# Swapping side chains on a nanobody against HPr

The target was an HPr family phosphocarrier protein from Cystobacterineae. Proteins of this family typically relay phosphoryl groups between bacterial proteins.

Target sequence: MSSESAESEFTILNQLGLHARAAAQLVQLANRCKCDVTLKTDSDDSESVNGKSIMGVLMLAAAQGQVLTVSAVGPGAADCVREIGELIANRFGEAQ

Starting nanobody: QVQLQESGGGLVQAGGSLRLSCAASGRTSNIVEMGWFRQAPGKEREFVATILLDDDSTYYTDSVKGRFTISRDNAKNTVYLQMNSLKPDDTAVYYCAAVQEFYDSDGNLDFTMYWGQGTQVTVSS

In silico complex, binder last:
């Protein structure tokens, strides 16, 4: 149970990408998860960042069309990754 | 409103050490993260280190891992950056940053990021 892990890739769909408000939503969701959450973009120089850190998430500068790899380890990892994917698919609630 | 005051910058020879401090004042409730960025002349501001205030988890950019340590004093809303084994490439203005969470009038979570005025670190060869 405590060693559960999950990983999936999601394409950023909203026009503004992973900007301040979108980052806040992602981080809020990640902090509700008991698992560790790690994010990485498909940039050549991308470093993995802590999905529970607003500063880390903003530094990804993930733009529309970029692929975000979401990895989770710990309790509820699969549900956490799925919920983050749904948030991304819903354009973080933005009209565009 | 939050104000950030950095101190501890200066001129140091390569291989030396400096300790930066950043004190937060004002309406400091719900600050959830504090950290450091730096900006060298002609370059974009880059992330250096951060600490999450709920569990003291830390994250560092790769170029400073093993040399810099971020820490905090919960009683004073103060964070520190201990910088060891300094290199000329570490020369930059170092900015403290803080993230304060709030709920807007619609009940949605948002945040405000605050920045200090910066403190100069110069590492001579």
């Amino acid at each position: 149970m405590s060693s559960e892990s999950a990983e999936s890739e999601f394409t950023i769909l909203n026009q503004l990408g992973l900007h301040a408000r979108a980052a806040a939503q992602l981080v809020q969701l990640a902090n509700r998860c008991k698992c560790d959450v790690t994010l990485k973009t498909d940039s050549d120089d991308s470093e993995s960042v802590n999905g529970k850190s607003i500063m880390g998430v903003l530094m990804l500068a993930a733009a529309q069309g970029q692929v975000l790899t979401v990895s989770a380890v710990g309790p509820g990892a699969a549900d956490c990754v799925r919920e983050i994917g749904e948030l991304i698919a819903n354009r973080f609630g933005e009209a565009q | 409103q939050v104000q950030l005051q950095e101190s501890g910058g200066g001129l140091v020879q390569a291989g030396g050490s400096l300790r930066l401090s950043c004190a937060a004042s004002g309406r400091t409730s719900n600050i959830v993260e504090m950290g450091w960025f730096r900006q060298a002349p002609g370059k974009e501001r880059e992330f250096v280190a951060t600490i999450l205030l709920d569990d003291d988890s830390t994250y560092y950019t790769d170029s400073v891992k093993g040399r810099f340590t971020i820490s905090r004093d919960n009683a004073k809303n103060t964070v520190y950056l201990q910088m060891n084994s300094l290199k000329p490439d570490d020369t930059a203005v170092y900015y403290c940053a803080a993230v304060q969470e709030f709920y807007d009038s619609d009940g949605n979570l948002d945040f405000t990021m605050y920045w200090g005025q910066g403190t100069q670190v110069t590492v001579s060869s």

The site combined a largely hydrophobic helical surface (target A20, A24, Q28, I54, M55, G56, L58 and M59) with a more polar loop (target E47, S48, V49, N50, K52 and S53). Numbering is sequential along each chain, without an antibody scheme.

All structures were computed, and each swap's effect was judged from a model's rating of the interface, not measured. Every swap was in the nanobody, and each mutant was built on and compared with the running best, initially the starting design.

## F111Y

F111, in CDR3, lay against target A20, A24, I54 and L58. The tyrosine mutant was predicted to bind worse. It kept A24 and I54 but lost A20 and L58, suggesting that a hydroxyl fitted poorly in this nonpolar patch.

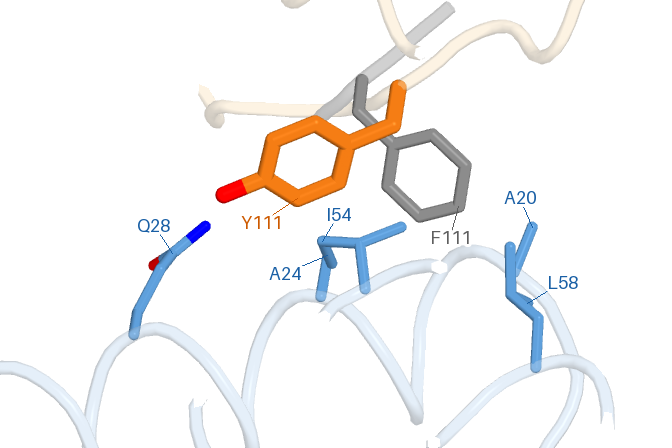
F111Y near target A20, A24, I54 and L58, with the old side chain gray, the new one orange and the target blue. Throughout, dashed lines are the polar contacts of just the one model drawn; the text follows the consensus of the predictions, so the two can differ.

## A98I/F111L

This mutant replaced the same ring along with CDR3's A98, which grazed target M55. Predicted binding was much weaker. I98 added no real contact, L111 missed target A20 and L58, and binder L109 left target Q28. Leucine may have been too small, though either swap could have been responsible.

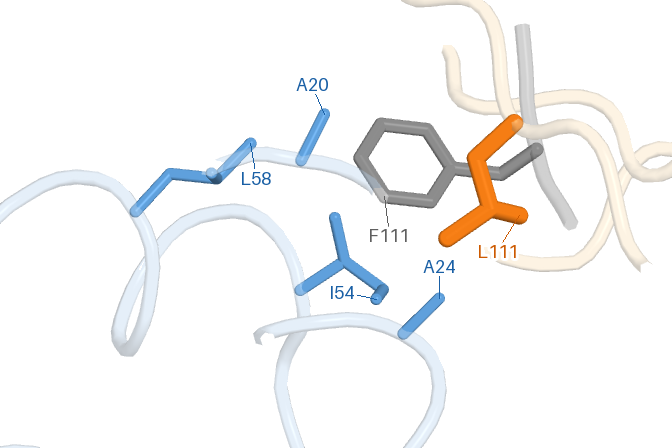
F111L beside target A20, A24, I54 and L58.

## D104G

D104, in CDR3, formed a salt bridge with target R21. Removing its side chain was predicted to be harmless. Glycine made no lasting contact, but binder D106 picked up R21, perhaps compensating.

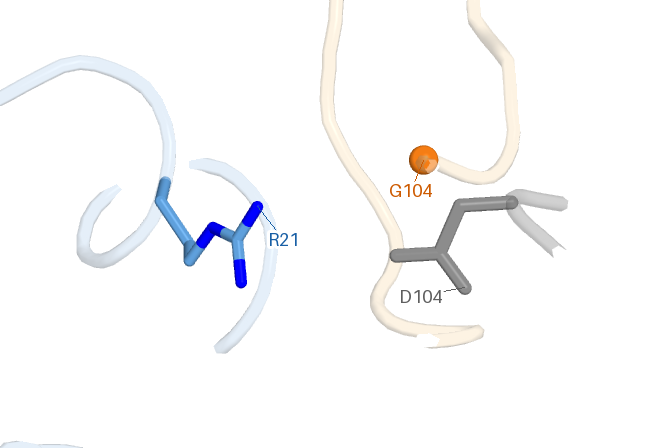
D104G beside target R21.

## T50S/Y59R

In CDR2, T50 brushed target S53 and M55, while Y59 hydrogen-bonded to the target's S48 backbone and rested on V49. The pair was predicted to be very damaging. S50 remained marginal, but R59 shifted to target N50, K52 and S53, and binder L52 lost its hold on K52 and S53. Arginine may have crowded out its neighbor.

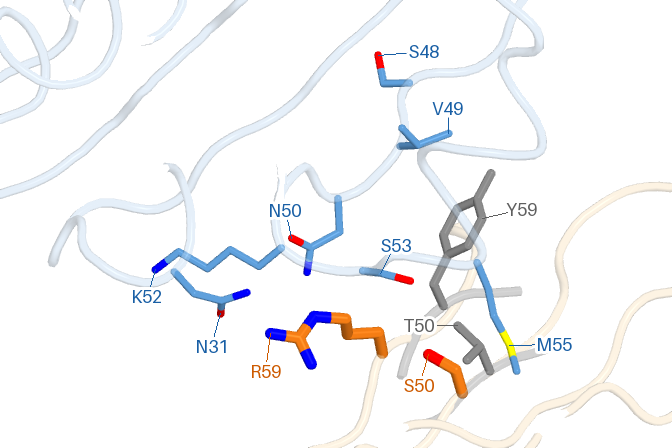
Y59R and T50S near target S48, V49, N50, K52, S53 and M55.

## Y59R/E101K

Here the swap of loop-binding Y59 came with one at CDR3's E101, which only skimmed target I54. This mutant was far inferior by the score. R59 kept the S48 and V49 contacts and even formed a salt bridge with target E47, but K101 found no steady partner and binder F111 lost target A20 and L58. Both arginine mutants fared badly, casting suspicion on Y59R, though it was never tried alone.

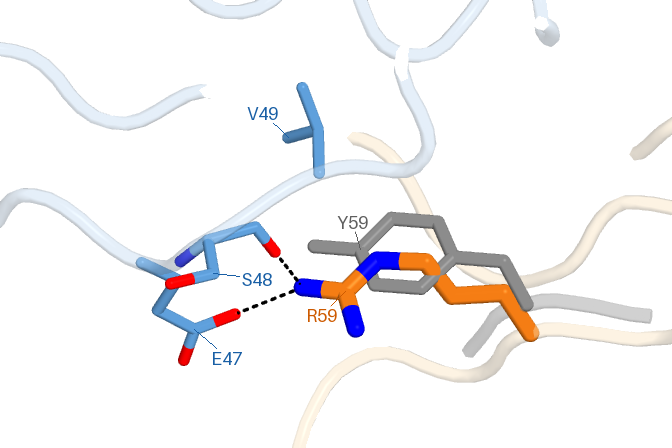
Y59R beside target E47, S48 and V49.

## L52V

CDR2's L52 leaned on target K52 and S53. With valine, predicted binding was weaker. The shorter side chain only brushed K52, so it probably lacked the reach to cover the loop.

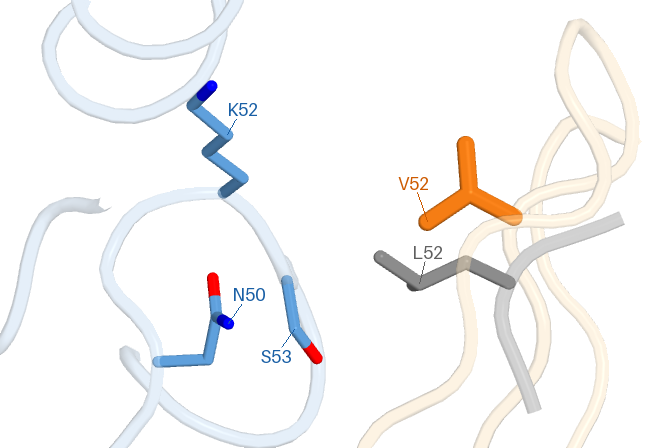
L52V near target N50, K52 and S53.

## V99D/F111Y

CDR3's V99 sat against target I54 and M55, beside the patch covered by F111. Swapping both was predicted to be very harmful. The model could not place the nanobody with confidence. Since F111Y alone had cost less, the likely extra burden was burying a charge against hydrophobic side chains.

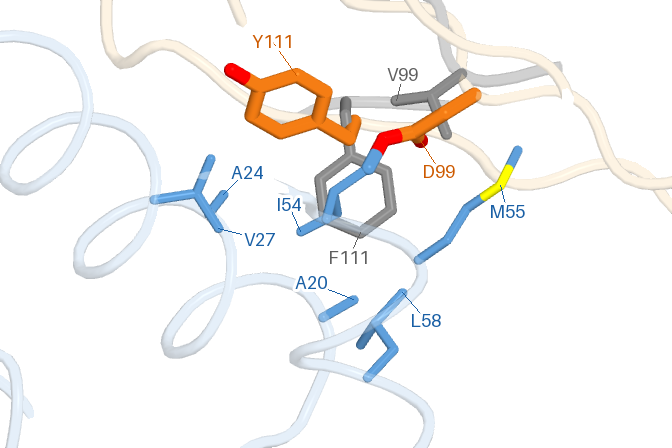
V99D and F111Y near target A20, A24, I54, M55 and L58.

## V99I/F111Y

The same positions, facing target I54, M55 and their helical neighbors, next received isoleucine and tyrosine. The mutant was predicted to bind worse. I99 preserved valine's contacts, while Y111 again missed A20 and L58. The tyrosine could plausibly account for the decline.

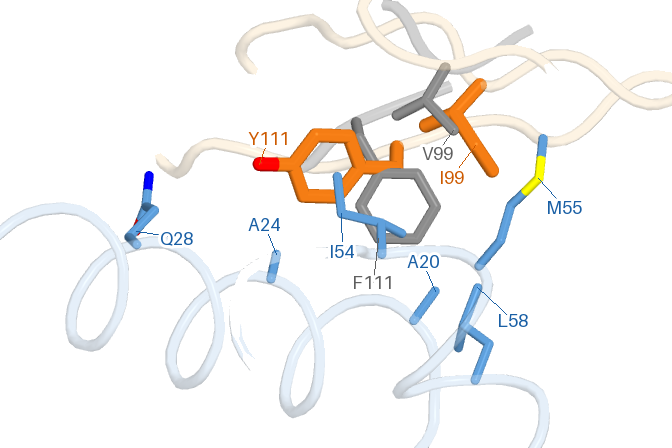
V99I and F111Y near target A20, A24, I54, M55 and L58.

## G35I/Y59L

G35, in CDR1, lay at the edge of contact with target M55, and Y59 held the target loop at S48 and V49. Predicted binding fell sharply. No reliable pose emerged, leaving no contacts to explain why. Isoleucine might have crowded the space glycine left, and leucine has no side-chain hydrogen-bond donor.

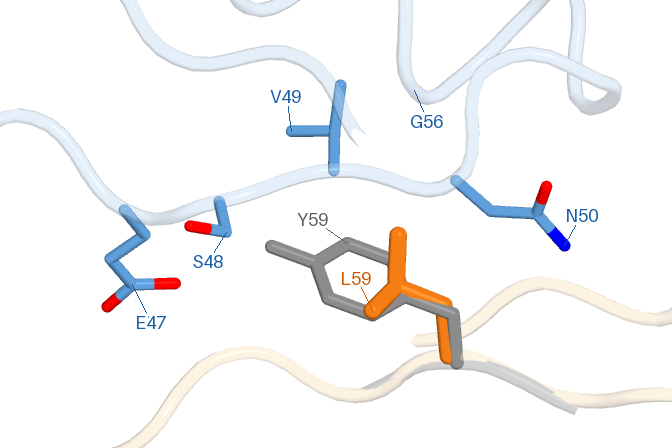
Y59L near target S48, V49 and N50, with the mutant laid onto the earlier design's pose.

## E101R/F111Y

E101, on the fringe of target I54, was swapped along with the helix-facing F111. The result was inferior by the score. R101 made no stable contact, and Y111 again lost target A20 and L58. Binder W115 reached target M59 as binder F47 left it, but the outcome resembled that of F111Y alone.

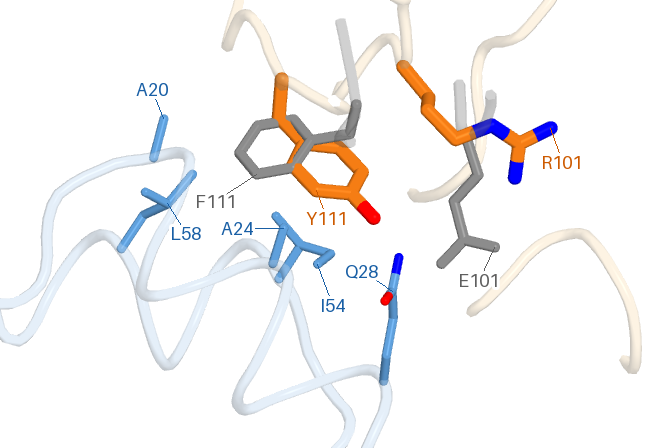
E101R and F111Y near target A20, A24, I54 and L58.

## L52I

The leucine against target K52 and S53 became its isomer. This swap was predicted to be tolerated. I52 lost K52 but kept S53, which valine had not, so reaching S53 may have been what mattered.

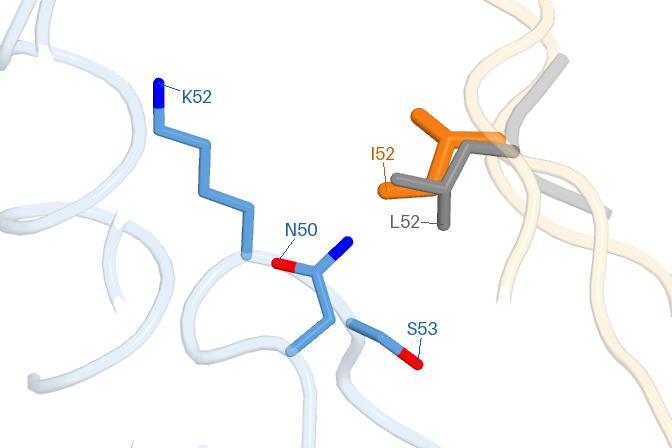
L52I near target N50, K52 and S53.

## Y103L

Y103, in CDR3, made only glancing contact with target Q28. Leucine left predicted binding about the same. It had no steady partner, but there was apparently little to lose in this design.

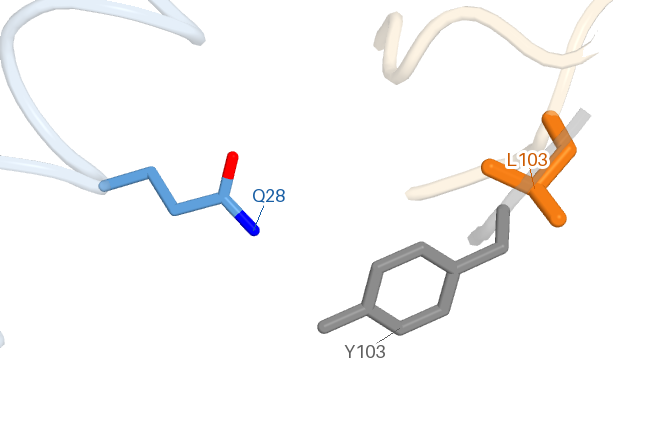
Y103L beside target Q28.

## D104I

The aspartate paired with target R21 was replaced by a hydrophobic residue. The score hardly changed. I104 made no lasting contact, and binder Y59 traded target S48 and V49 for a hydrogen bond to N50. Together with D104G, this suggested that D104's salt bridge was dispensable, as exposed ones often are.

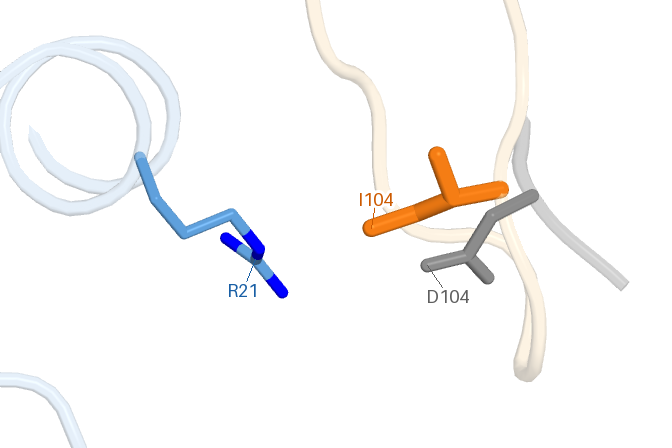
D104I beside target R21.

## T50S/L109F

T50 lay on the margin of target S53 and M55, and CDR3's L109 touched target Q28. This mutant was predicted to bind better and became the running best, carrying both swaps forward. S50 stayed marginal, while F109 covered target A24 as well as Q28, and binder Y103 gained a hydrogen bond to Q28. The broader ring was the likelier cause, although neither swap was tested alone.

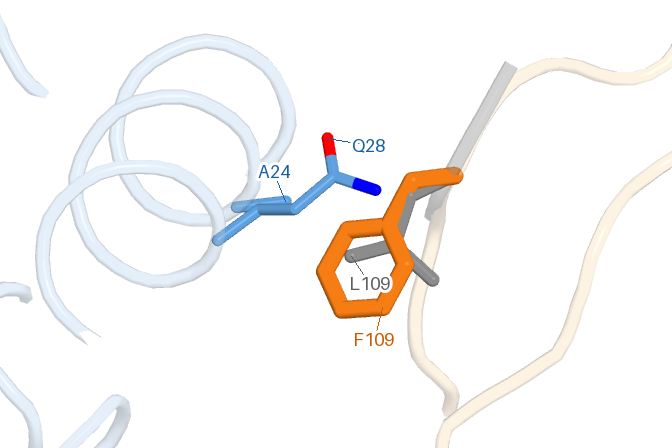
L109F beside target A24 and Q28.

## F109Y

The new ring against target A24 and Q28 then received a hydroxyl. The swap was predicted to be advantageous, making this the running best. Y109 touched the same residues, so the contacts did not explain the gain. Perhaps this spot beside a polar glutamine accommodated a hydroxyl better than the patch under F111.

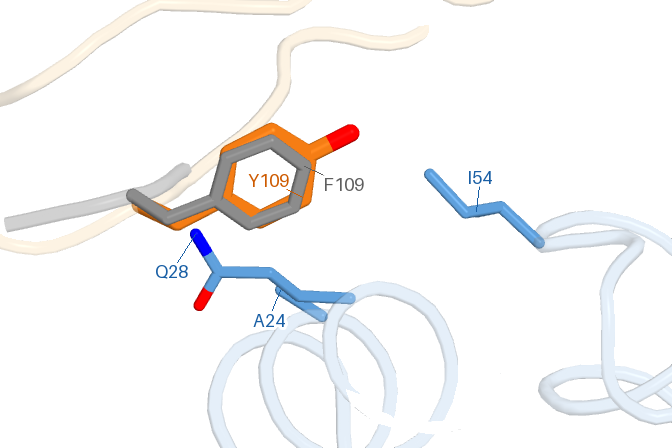
F109Y near target A24, Q28 and I54.

## E33D/Y103R

CDR1's E33 hydrogen-bonded to target S53 and to the backbone of I54 and M55, while Y103 now bonded to target Q28. The mutant was predicted to bind far worse. D33 kept the S53 bond and touched M55 but lost the backbone bonds, and R103 had no steady partner. Aspartate was probably too short to reach the backbone NH groups at the helix's start, though losing Y103's bond may also have hurt.

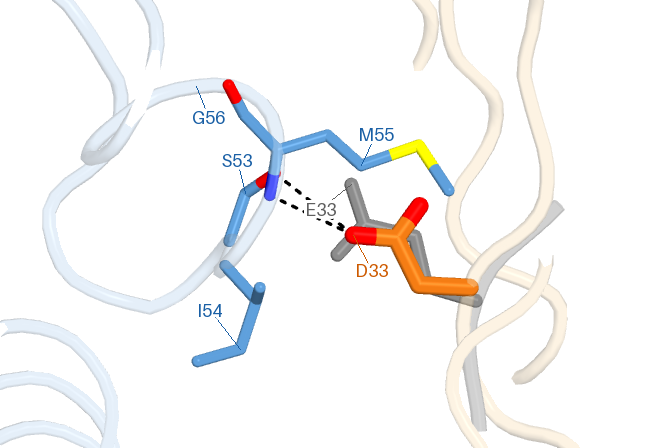
E33D near target S53, I54, M55 and G56.

## V99F

The valine against target I54 and M55 was enlarged to a ring. This was predicted to be highly damaging. F99 kept those contacts and added target L58, but binder M113 lost M55. Despite its extra reach, the ring was probably too bulky for the space.

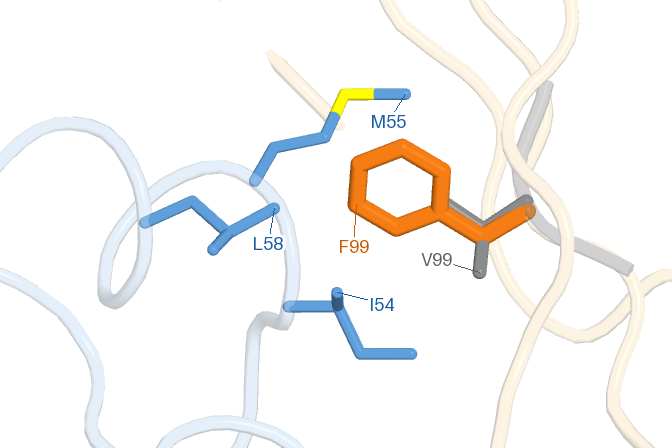
V99F beside target I54, M55 and L58.

## What this target wants

The best design overall carried T50S/L109Y relative to the start. It was superior by the score, and its predicted interface was moderately confident.

Final nanobody: QVQLQESGGGLVQAGGSLRLSCAASGRTSNIVEMGWFRQAPGKEREFVASILLDDDSTYYTDSVKGRFTISRDNAKNTVYLQMNSLKPDDTAVYYCAAVQEFYDSDGNYDFTMYWGQGTQVTVSS

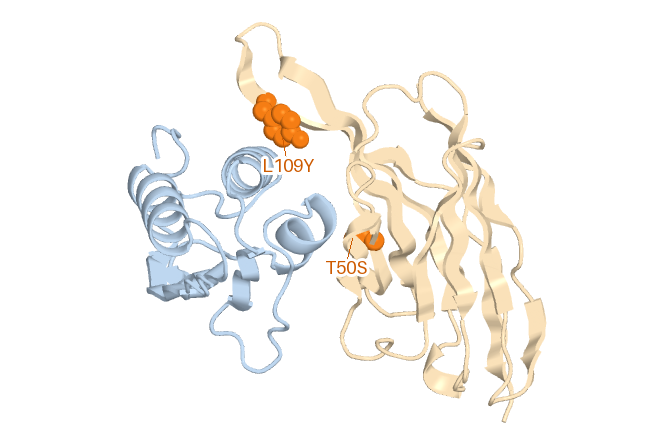
The final complex, with the target pale blue, the binder pale orange and the side chains that differ from the start as orange spheres.

On the helices, the predictions favored phenylalanine at binder position 111, spanning target A20, A24, I54 and L58, and a compact hydrophobic residue such as valine at 99, against I54 and M55. At 109 they favored an aromatic ring over target A24 and Q28, preferably tyrosine. Binder F37, F47 and M113 also surrounded target M55, but were never swapped.

Toward the loop, the predictions favored leucine or isoleucine at binder position 52. They also supported keeping E33 for its backbone hydrogen bonds and Y59 against the loop, although those were only changed in pairs. Position 104 looked permissive, while Y103 looked worth keeping once it bonded to target Q28.

The predictions argued against a hydroxyl at 111, a charge or large ring at 99, and a shorter side chain at 52. Every mutant that introduced arginine or lysine also scored lower, though always alongside another swap. Overall, they favored side chains sized to their patch over simply adding contacts.